# Editing a minibinder against an Anaeramoeba HMG protein

A lone tryptophan sits on a helix at this binding site, with aromatic side chains nearby and many lysines and arginines around it. It belongs to the target, a high mobility group protein from Anaeramoeba flamelloides. All structures here are computed, and effects on binding are inferred from those models rather than measured.

Target sequence: MDTNNQRPITRRRKDPNAPKRNLSAYFFYVREQRTNVQRENPELKISEISRLIAQGWKNLSETERGPYHSLANEDKIRYKKEMEEYQKTKEMK

Starting binder: SSSEEDLIEELKEAADAGEEEIAKPKDPRDAIEEAENVIEGAKDLVRRYGIYSARVQFYLRQFEIRLRRALKRAIERLEEAEARAAQ

Predicted complex (target, then binder):
Amino acid sequence: MDTNNQRPITRRRKDPNAPKRNLSAYFFYVREQRTNVQRENPELKISEISRLIAQGWKNLSETERGPYHSLANEDKIRYKKEMEEYQKTKEMK
Amino acid sequence: SSSEEDLIEELKEAADAGEEEIAKPKDPRDAIEEAENVIEGAKDLVRRYGIYSARVQFYLRQFEIRLRRALKRAIERLEEAEARAAQ
Repeated sequence: MDTNNQRPITRRRKDPNAPKRNLSAYFFYVREQRTNVQRENPELKISEISRLIAQGWKNLSETERGPYHSLANEDKIRYKKEMEEYQKTKEMK
Repeated sequence: SSSEEDLIEELKEAADAGEEEIAKPKDPRDAIEEAENVIEGAKDLVRRYGIYSARVQFYLRQFEIRLRRALKRAIERLEEAEARAAQ
């Protein structure tokens, strides 16, 4: 069954081939810390783990946040490169 | 469900962090980019949980509204600072 007839790419729907936008530094911090905080606190619910991670972020200095801003910048570079390729493909149509 | 509540709590915490980060840039264009990246992070979080209930979609919409308001305030503060410096 051809699904293009039910979800045509030319409608208001998001293009599934478009690159995912880059993420801010906080989300890279959360991804890195989730495993560690869960391991250190195996009895806590996920929401309690999330609060501990969020509190940890609030307590970081700008210097300590630097590595996560670096990860976010790397992701921005990835996004820009992928968008360039996506736009070239779109223009050839 | 408890997974839905976990997701909603994470969204609230991400909004707090996002408001803080949106207020830091000294260039309005950088503040705009940060807001878009924070909102994408929230959408990514919802995708990772895979929960698209009406309640989750409501909180995601409230997240976007909250962050765009924070962006507006950040831009207004930058414009006021420029106006004072130009007196």

The 87-residue binder meets the target with two helices. Helix 1 runs past the target's Tyr26, Phe27 and the helical stretch from Ile46 to that tryptophan, Trp57. Helix 2 lies along the target loop from Lys20 to Ser24. Each variant is built on and compared with the reference, the best design so far.

## E13M/E34I/E40D

Predicted affinity is greatly diminished by E13M/E34I/E40D. In the reference, binder Glu13 lies against target Ser50, Arg51 and Ala54, Glu34 grazes target Ser24, and Glu40 rests on target Arg21 and Leu23. The variant cannot be placed reliably, so the damage cannot be traced to one edit.

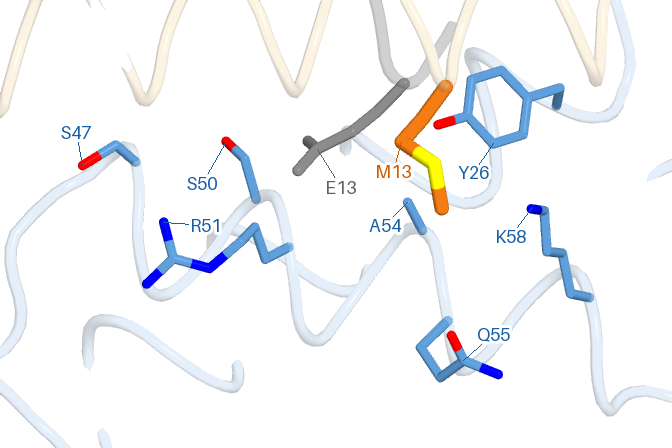
E13M near Ser50, Arg51 and Ala54, with the old side chain gray, the new one orange and target residues blue. These views use one predicted model apiece and draw its polar contacts as dashes; the text follows the consensus of the predictions, so the two can differ.

## E5R/E13Y/D16E

With E5R/E13Y/D16E introduced, modelled affinity rises. Binder Tyr13 gives up the glutamate's hydrogen bond to the target Arg51 backbone but still covers Ser50, Arg51 and Ala54, a surface that may suit a flat ring. Glu16 keeps the salt bridge to target Lys58, and position 5 stays clear of the target. No edit is isolated, and all three enter the reference.

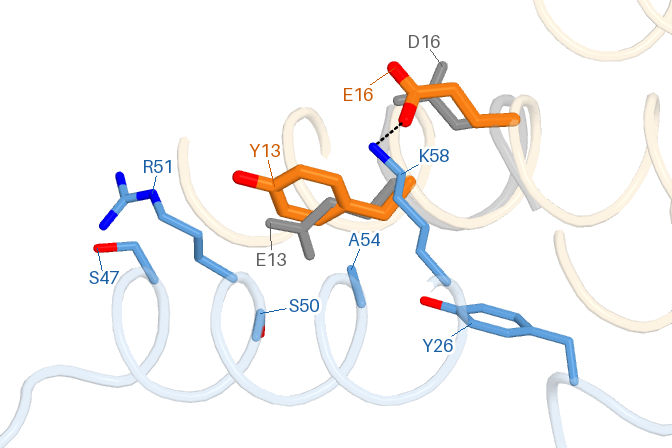
E13Y and D16E beside target Ser50, Arg51, Ala54 and Lys58.

## D6E/E33A/E40D

Following D6E/E33A/E40D, the complex is predicted to be far less stable, and no trustworthy arrangement emerges. The edits lengthen binder Asp6 beside target Ile46 and Ser47, remove the charge that pairs Glu33 with target Lys76, and shorten Glu40. Any of these could contribute.

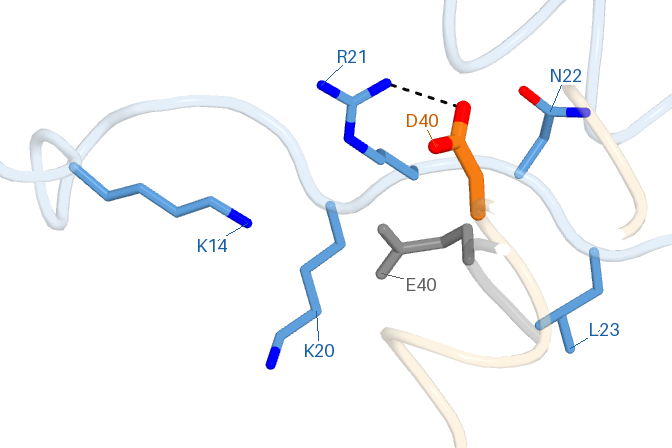
E40D by the target loop at Arg21 and Leu23.

## A14E/D44S/Y49D

A14E/D44S/Y49D presumably makes a much inferior binder, and it docks differently. Binder Ala14 sat against target Tyr26 and Phe27, an unwelcoming place for a carboxylate, and Glu14 pairs with target Arg21 instead. Ser44 loses the aspartate's salt bridge to target Arg31, while Asp49 loses the tyrosine's faint touch on target Ile46.

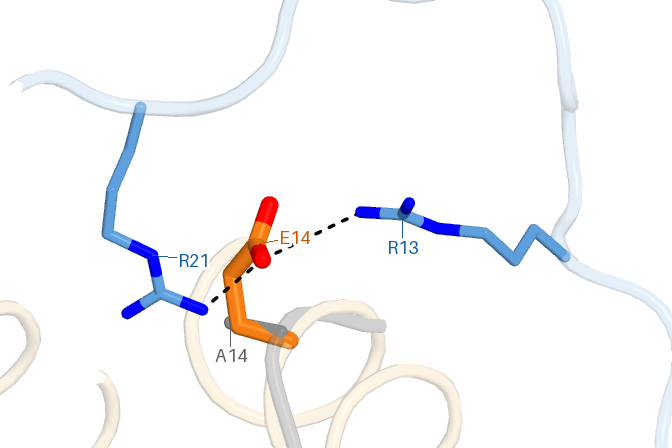
A14E near target Arg13 and Arg21, with the old binder laid onto the new pose.

## E40R

The computed verdict on E40R is a severely impaired binder. Arg40 still meets target Arg21, now as a like charge, and leaves target Leu23. Binder Glu36 loses its salt bridge to Arg21, and binder Arg47 ends up near target Lys14 and Arg21. Positive charge probably suits this basic loop poorly.

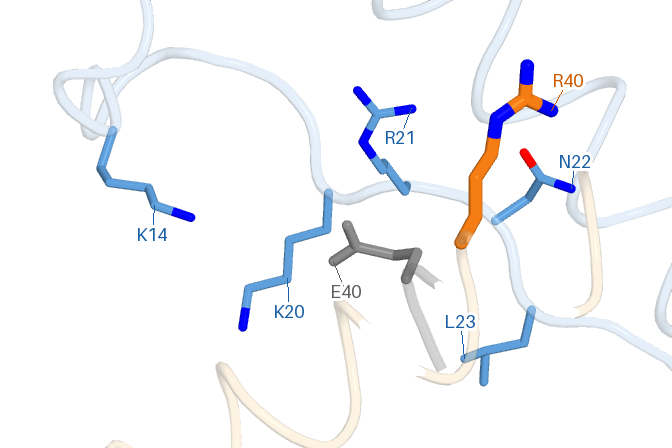
E40R among target Lys14, Arg21 and Leu23.

## E20D/E40D

E20D/E40D is likely a major setback. Binder Asp20 keeps the salt bridge to target Arg65, but Asp40 touches target Arg21 without reaching Leu23. The binder shifts, parting its Asn37 from Leu23 and its Asp44 from target Arg31. Both charges are conserved, which suggests that side-chain length matters.

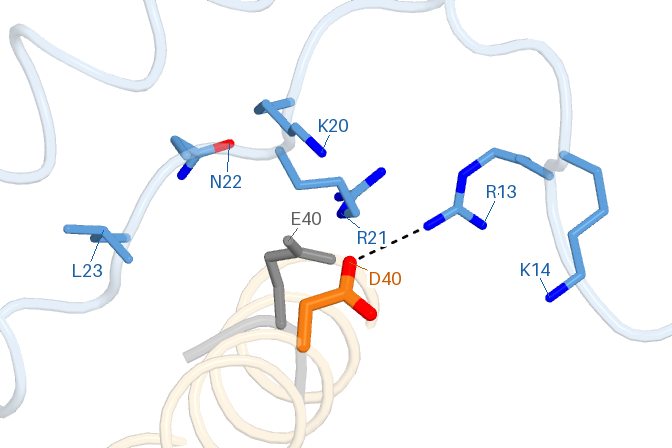
E40D alongside target Arg21 and Leu23.

## E10Y/R48Q

Predicted affinity drops steeply with E10Y/R48Q, and the model finds no convincing placement. Binder Glu10 had a salt bridge to target Arg34, which tyrosine cannot make, and a hydrogen bond to target Ser50. Removing binder Arg48 from beside target Arg31 ought to ease repulsion, so position 10 is the likelier cause.

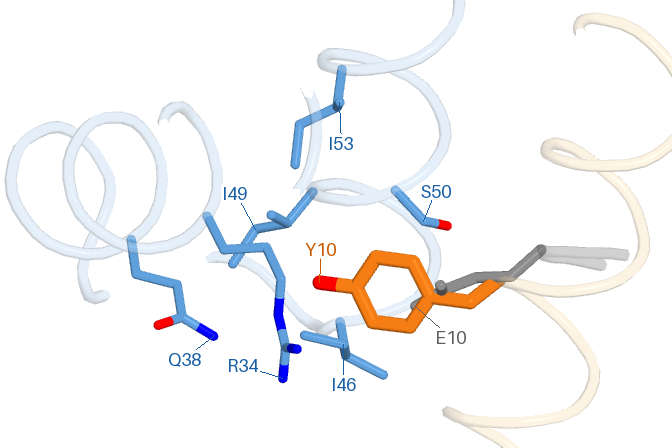
E10Y with target Arg34, Ile46 and Ser50.

## E10R/Y13P

With E10R/Y13P in place, expected affinity falls sharply and the docking becomes uncertain. Binder position 10 now carries the same charge as its former partner, target Arg34. Proline removes the ring lying over target Ser50, Arg51 and Ala54, and may also distort helix 1.

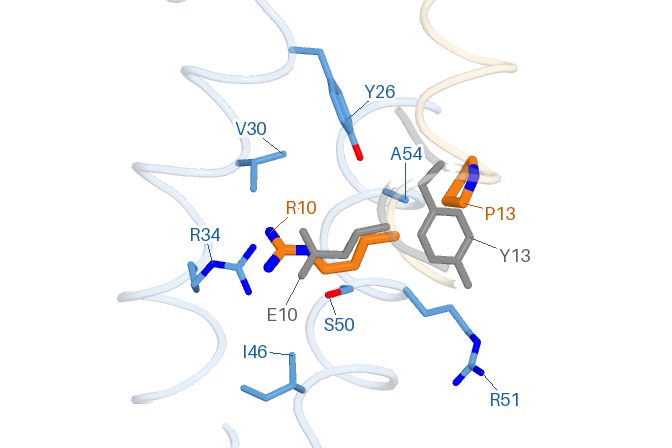
E10R and Y13P near target Arg34, Ser50 and Arg51, with the variant laid onto the earlier design's pose.

## D6N

After D6N, the modelled complex is more stable. Binder Asp6 lay against target Ile46 and Ser47, whereas Asn6 keeps Ile46 and hydrogen-bonds to target Ser50. A neutral amide can donate as well as accept hydrogen bonds, and probably sits more easily beside an isoleucine. D6N joins the reference.

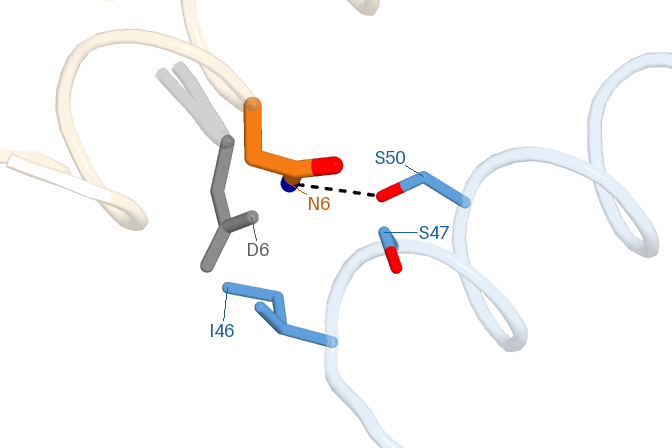
D6N next to target Ile46, Ser47 and Ser50.

## N37L

For binding the target, N37L is presumably inferior to the reference. Binder Asn37 hydrogen-bonded to target Arg21 and Asn22 and lay against Leu23 and Ser24. Leucine only leans on Arg21 and Asn22, and the salt bridge from binder Asp44 to target Arg31 opens. Its branched bulk may fit the loop poorly.

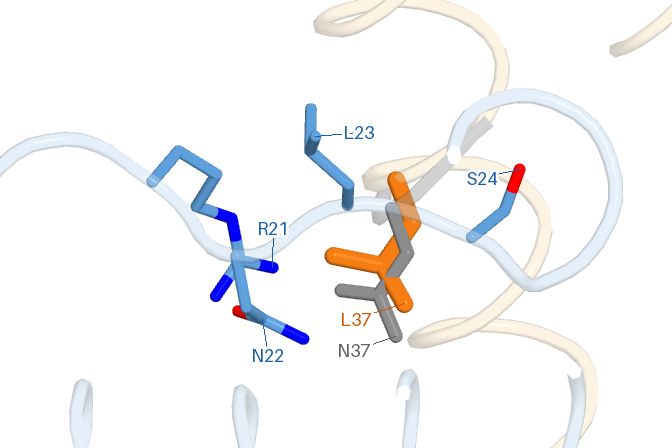
N37L against the target loop from Arg21 to Ser24.

## A14L

A14L comes out as a badly impaired binder in the prediction, with no dependable binding geometry. Binder Ala14 fits against target Tyr26 and Phe27. Leucine is chemically compatible with those rings, so the likely problem is lack of room.

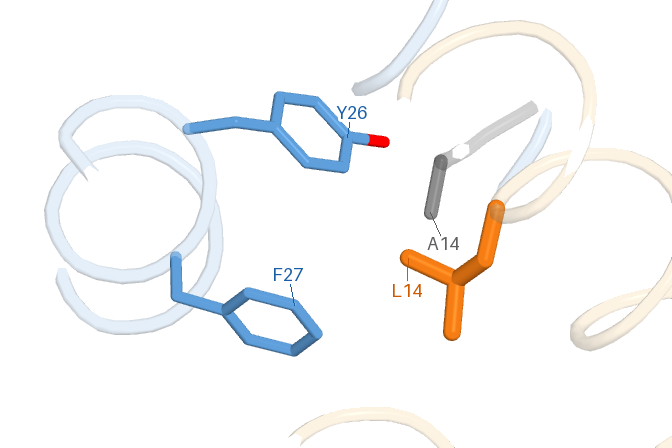
A14L facing target Tyr26 and Phe27.

## E20W/R47Y

E20W/R47Y is probably a large step backward. Binder Trp20 trades the salt bridge with target Arg65 for contact with target Lys58, and Tyr47 leaves target Lys20 to brush Lys14. The binder moves, breaking hydrogen bonds from its Asn6 to target Ser50 and its Glu21 to target His69.

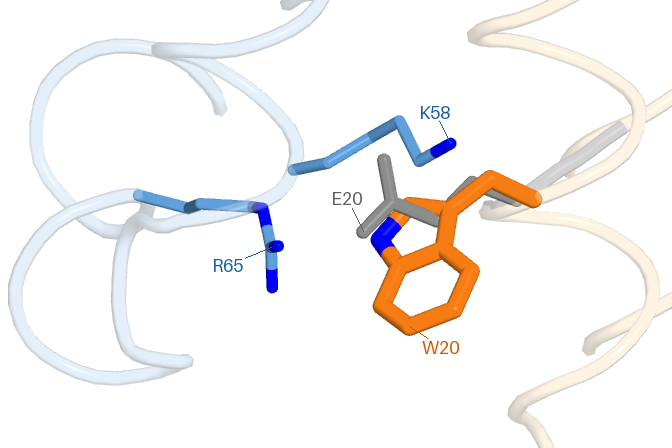
E20W near target Lys58 and Arg65, with the old binder laid onto the new pose.

## A17L/R47I/R61L

Computed affinity is much reduced by A17L/R47I/R61L, and the complex is left unresolved. Binder Ala17 sat against target Tyr26, Arg47 lay along target Lys20, and Arg61, in helix 3, had no persistent partner. Crowding at Tyr26 is plausible but not tested alone.

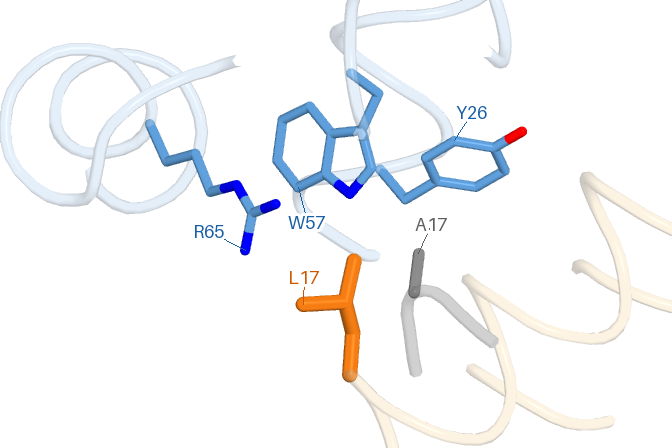
A17L with target Tyr26, Trp57 and Arg65.

## E40K/Y52V

Once E40K/Y52V is introduced, predicted affinity falls a long way. Binder Lys40 keeps target Arg21 but loses Leu23 and approaches the like-charged target Lys14, echoing the arginine variant. Val52, in a binder loop, drops a marginal contact with target Ile9. The links from binder Asn6 to target Ser50 and binder Asp44 to target Arg31 also go.

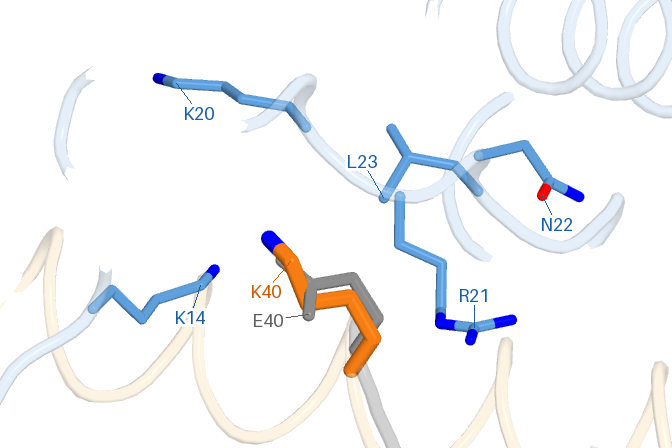
E40K near target Lys14, Arg21 and Leu23.

## E10M/E16D

Following E10M/E16D, the complex is expected to be far less stable, and its arrangement is unclear. Asp16 already paired with target Lys58 in the starting binder, so suspicion falls on Met10. It has roughly glutamate's reach but lacks the carboxylate that engaged target Arg34 and Ser50.

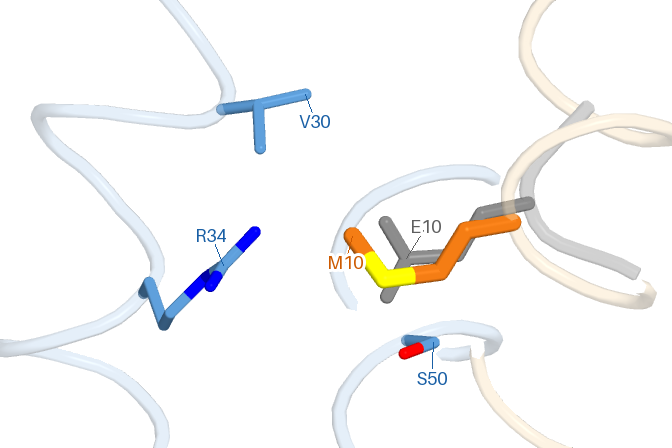
E10M beside target Val30, Arg34 and Ser50.

## E21D

E21D presumably leaves the binder weaker than the reference. Binder Asp21 retains the salt bridge to target Arg65 and escapes the like charge of target Glu62, but loses the hydrogen bond to target His69. Glutamate's extra methylene seems necessary to reach the histidine.

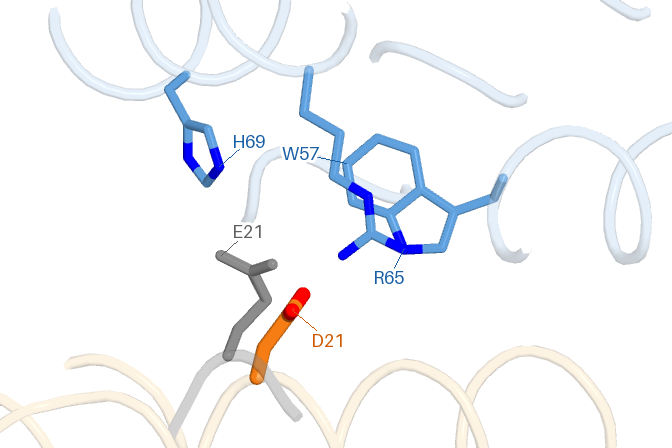
E21D with target Trp57, Arg65 and His69.

## Y13F/E36I

The modelled verdict on Y13F/E36I is an impaired binder. Binder Phe13 keeps target Arg51 and Ala54 but, lacking the hydroxyl, no longer touches Ser50. Ile36 still lies on target Arg21 without offering an opposite charge. Binder Asn37 also slips off target Ser24, and binder Asp44 off target Arg31. Either edit could be responsible.

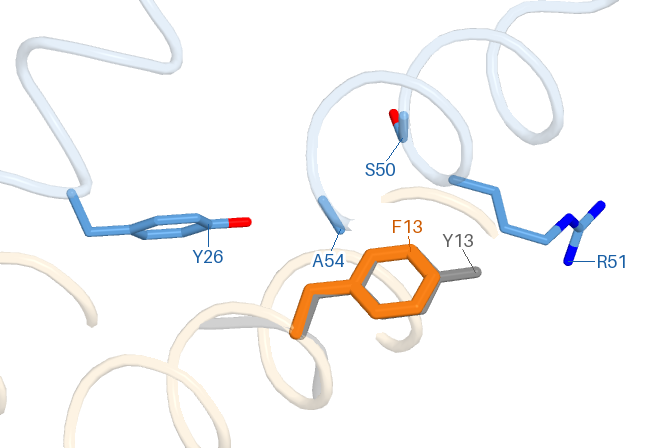
Y13F over target Ser50, Arg51 and Ala54.

## N37A/V38H

N37A/V38H is likely an improvement. Binder Ala37 gives up the hydrogen bonds to target Arg21 and Asn22 but stays against Leu23 and Ser24. Where Val38 only skimmed the target, His38 rests on Ser24 and hydrogen-bonds to it, and binder Glu21 gains contact with target Trp57. The small residue may help its neighbour settle, though neither is tested alone. Both are carried forward.

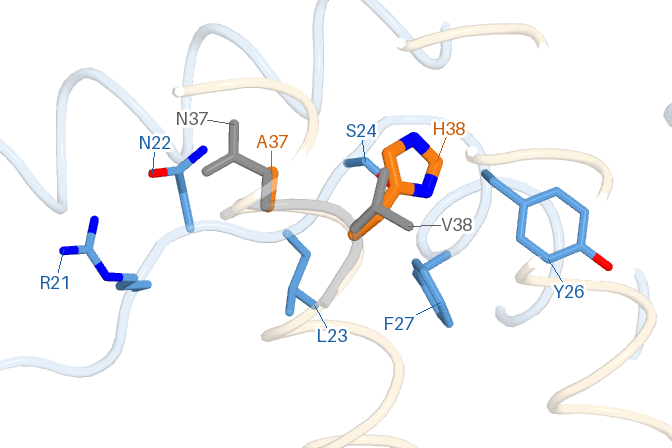
N37A and V38H by target Leu23, Ser24 and Phe27.

## A17W/E34S/A37N

Predicted affinity is heavily diminished by A17W/E34S/A37N. Binder Trp17 spreads from target Tyr26 to Trp57, Lys58 and Arg65, but binder Glu20 loses its salt bridge to Arg65 and Glu21 leaves Trp57. The large ring may displace these neighbours. Ser34 loses a slight touch on target Ser24, and the restored Asn37 meets only target Asn22.

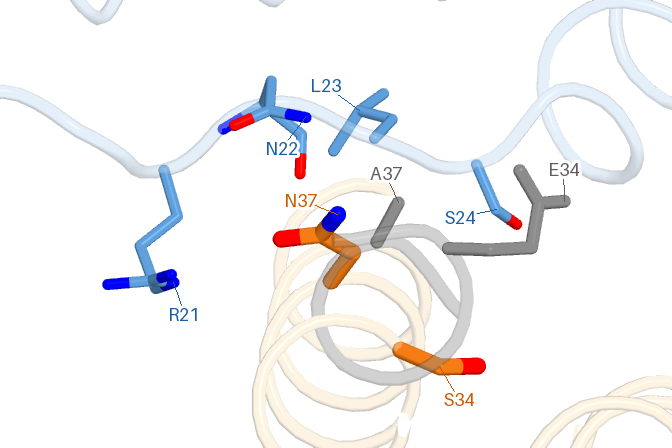
A37N and E34S near target Asn22, Leu23 and Ser24.

## What the target wants from a binder

The best design carries E5R/D6N/E13Y/D16E/N37A/V38H and is predicted to bind far better than the start, with a confidently modelled interface.

Final binder: SSSERNLIEELKYAAEAGEEEIAKPKDPRDAIEEAEAHIEGAKDLVRRYGIYSARVQFYLRQFEIRLRRALKRAIERLEEAEARAAQ

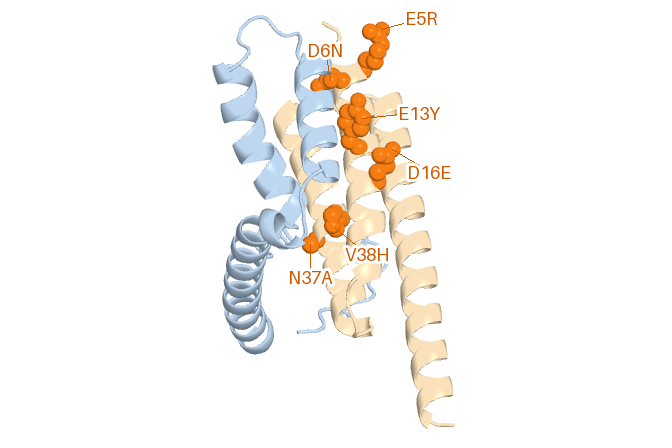
The final complex, with the target pale blue, the binder pale orange and side chains that differ from the start as orange spheres.

On binder helix 1, the predictions favor small residues at 14 and 17 against the target's aromatic rings, with glutamates reaching for the surrounding basic residues. Glu10 pairs with target Arg34 and Ser50, Glu16 with Lys58, Glu20 with Arg65, and Glu21 with Arg65 and His69. A neutral amide is preferred at 6, near target Ile46 and Ser50. Tyrosine appears to suit 13, though it arrived with other edits.

On binder helix 2, they favor Ala37 together with His38 at target Leu23 and Ser24, and a full-length glutamate at 40 over Arg21 and Leu23. The best design also keeps Glu33 paired with target Lys76 and Lys80, Glu36 with Arg21, and Asp44 with Arg31, a bridge that several weaker variants lose.

The models argue against added bulk at binder position 14 and probably 17, leucine at 37, positive charge at 40, and replacing Glu10. Even shortening glutamate to aspartate is disfavored at 21 and probably at 40, so an acid here appears to need the right reach as well as the right charge.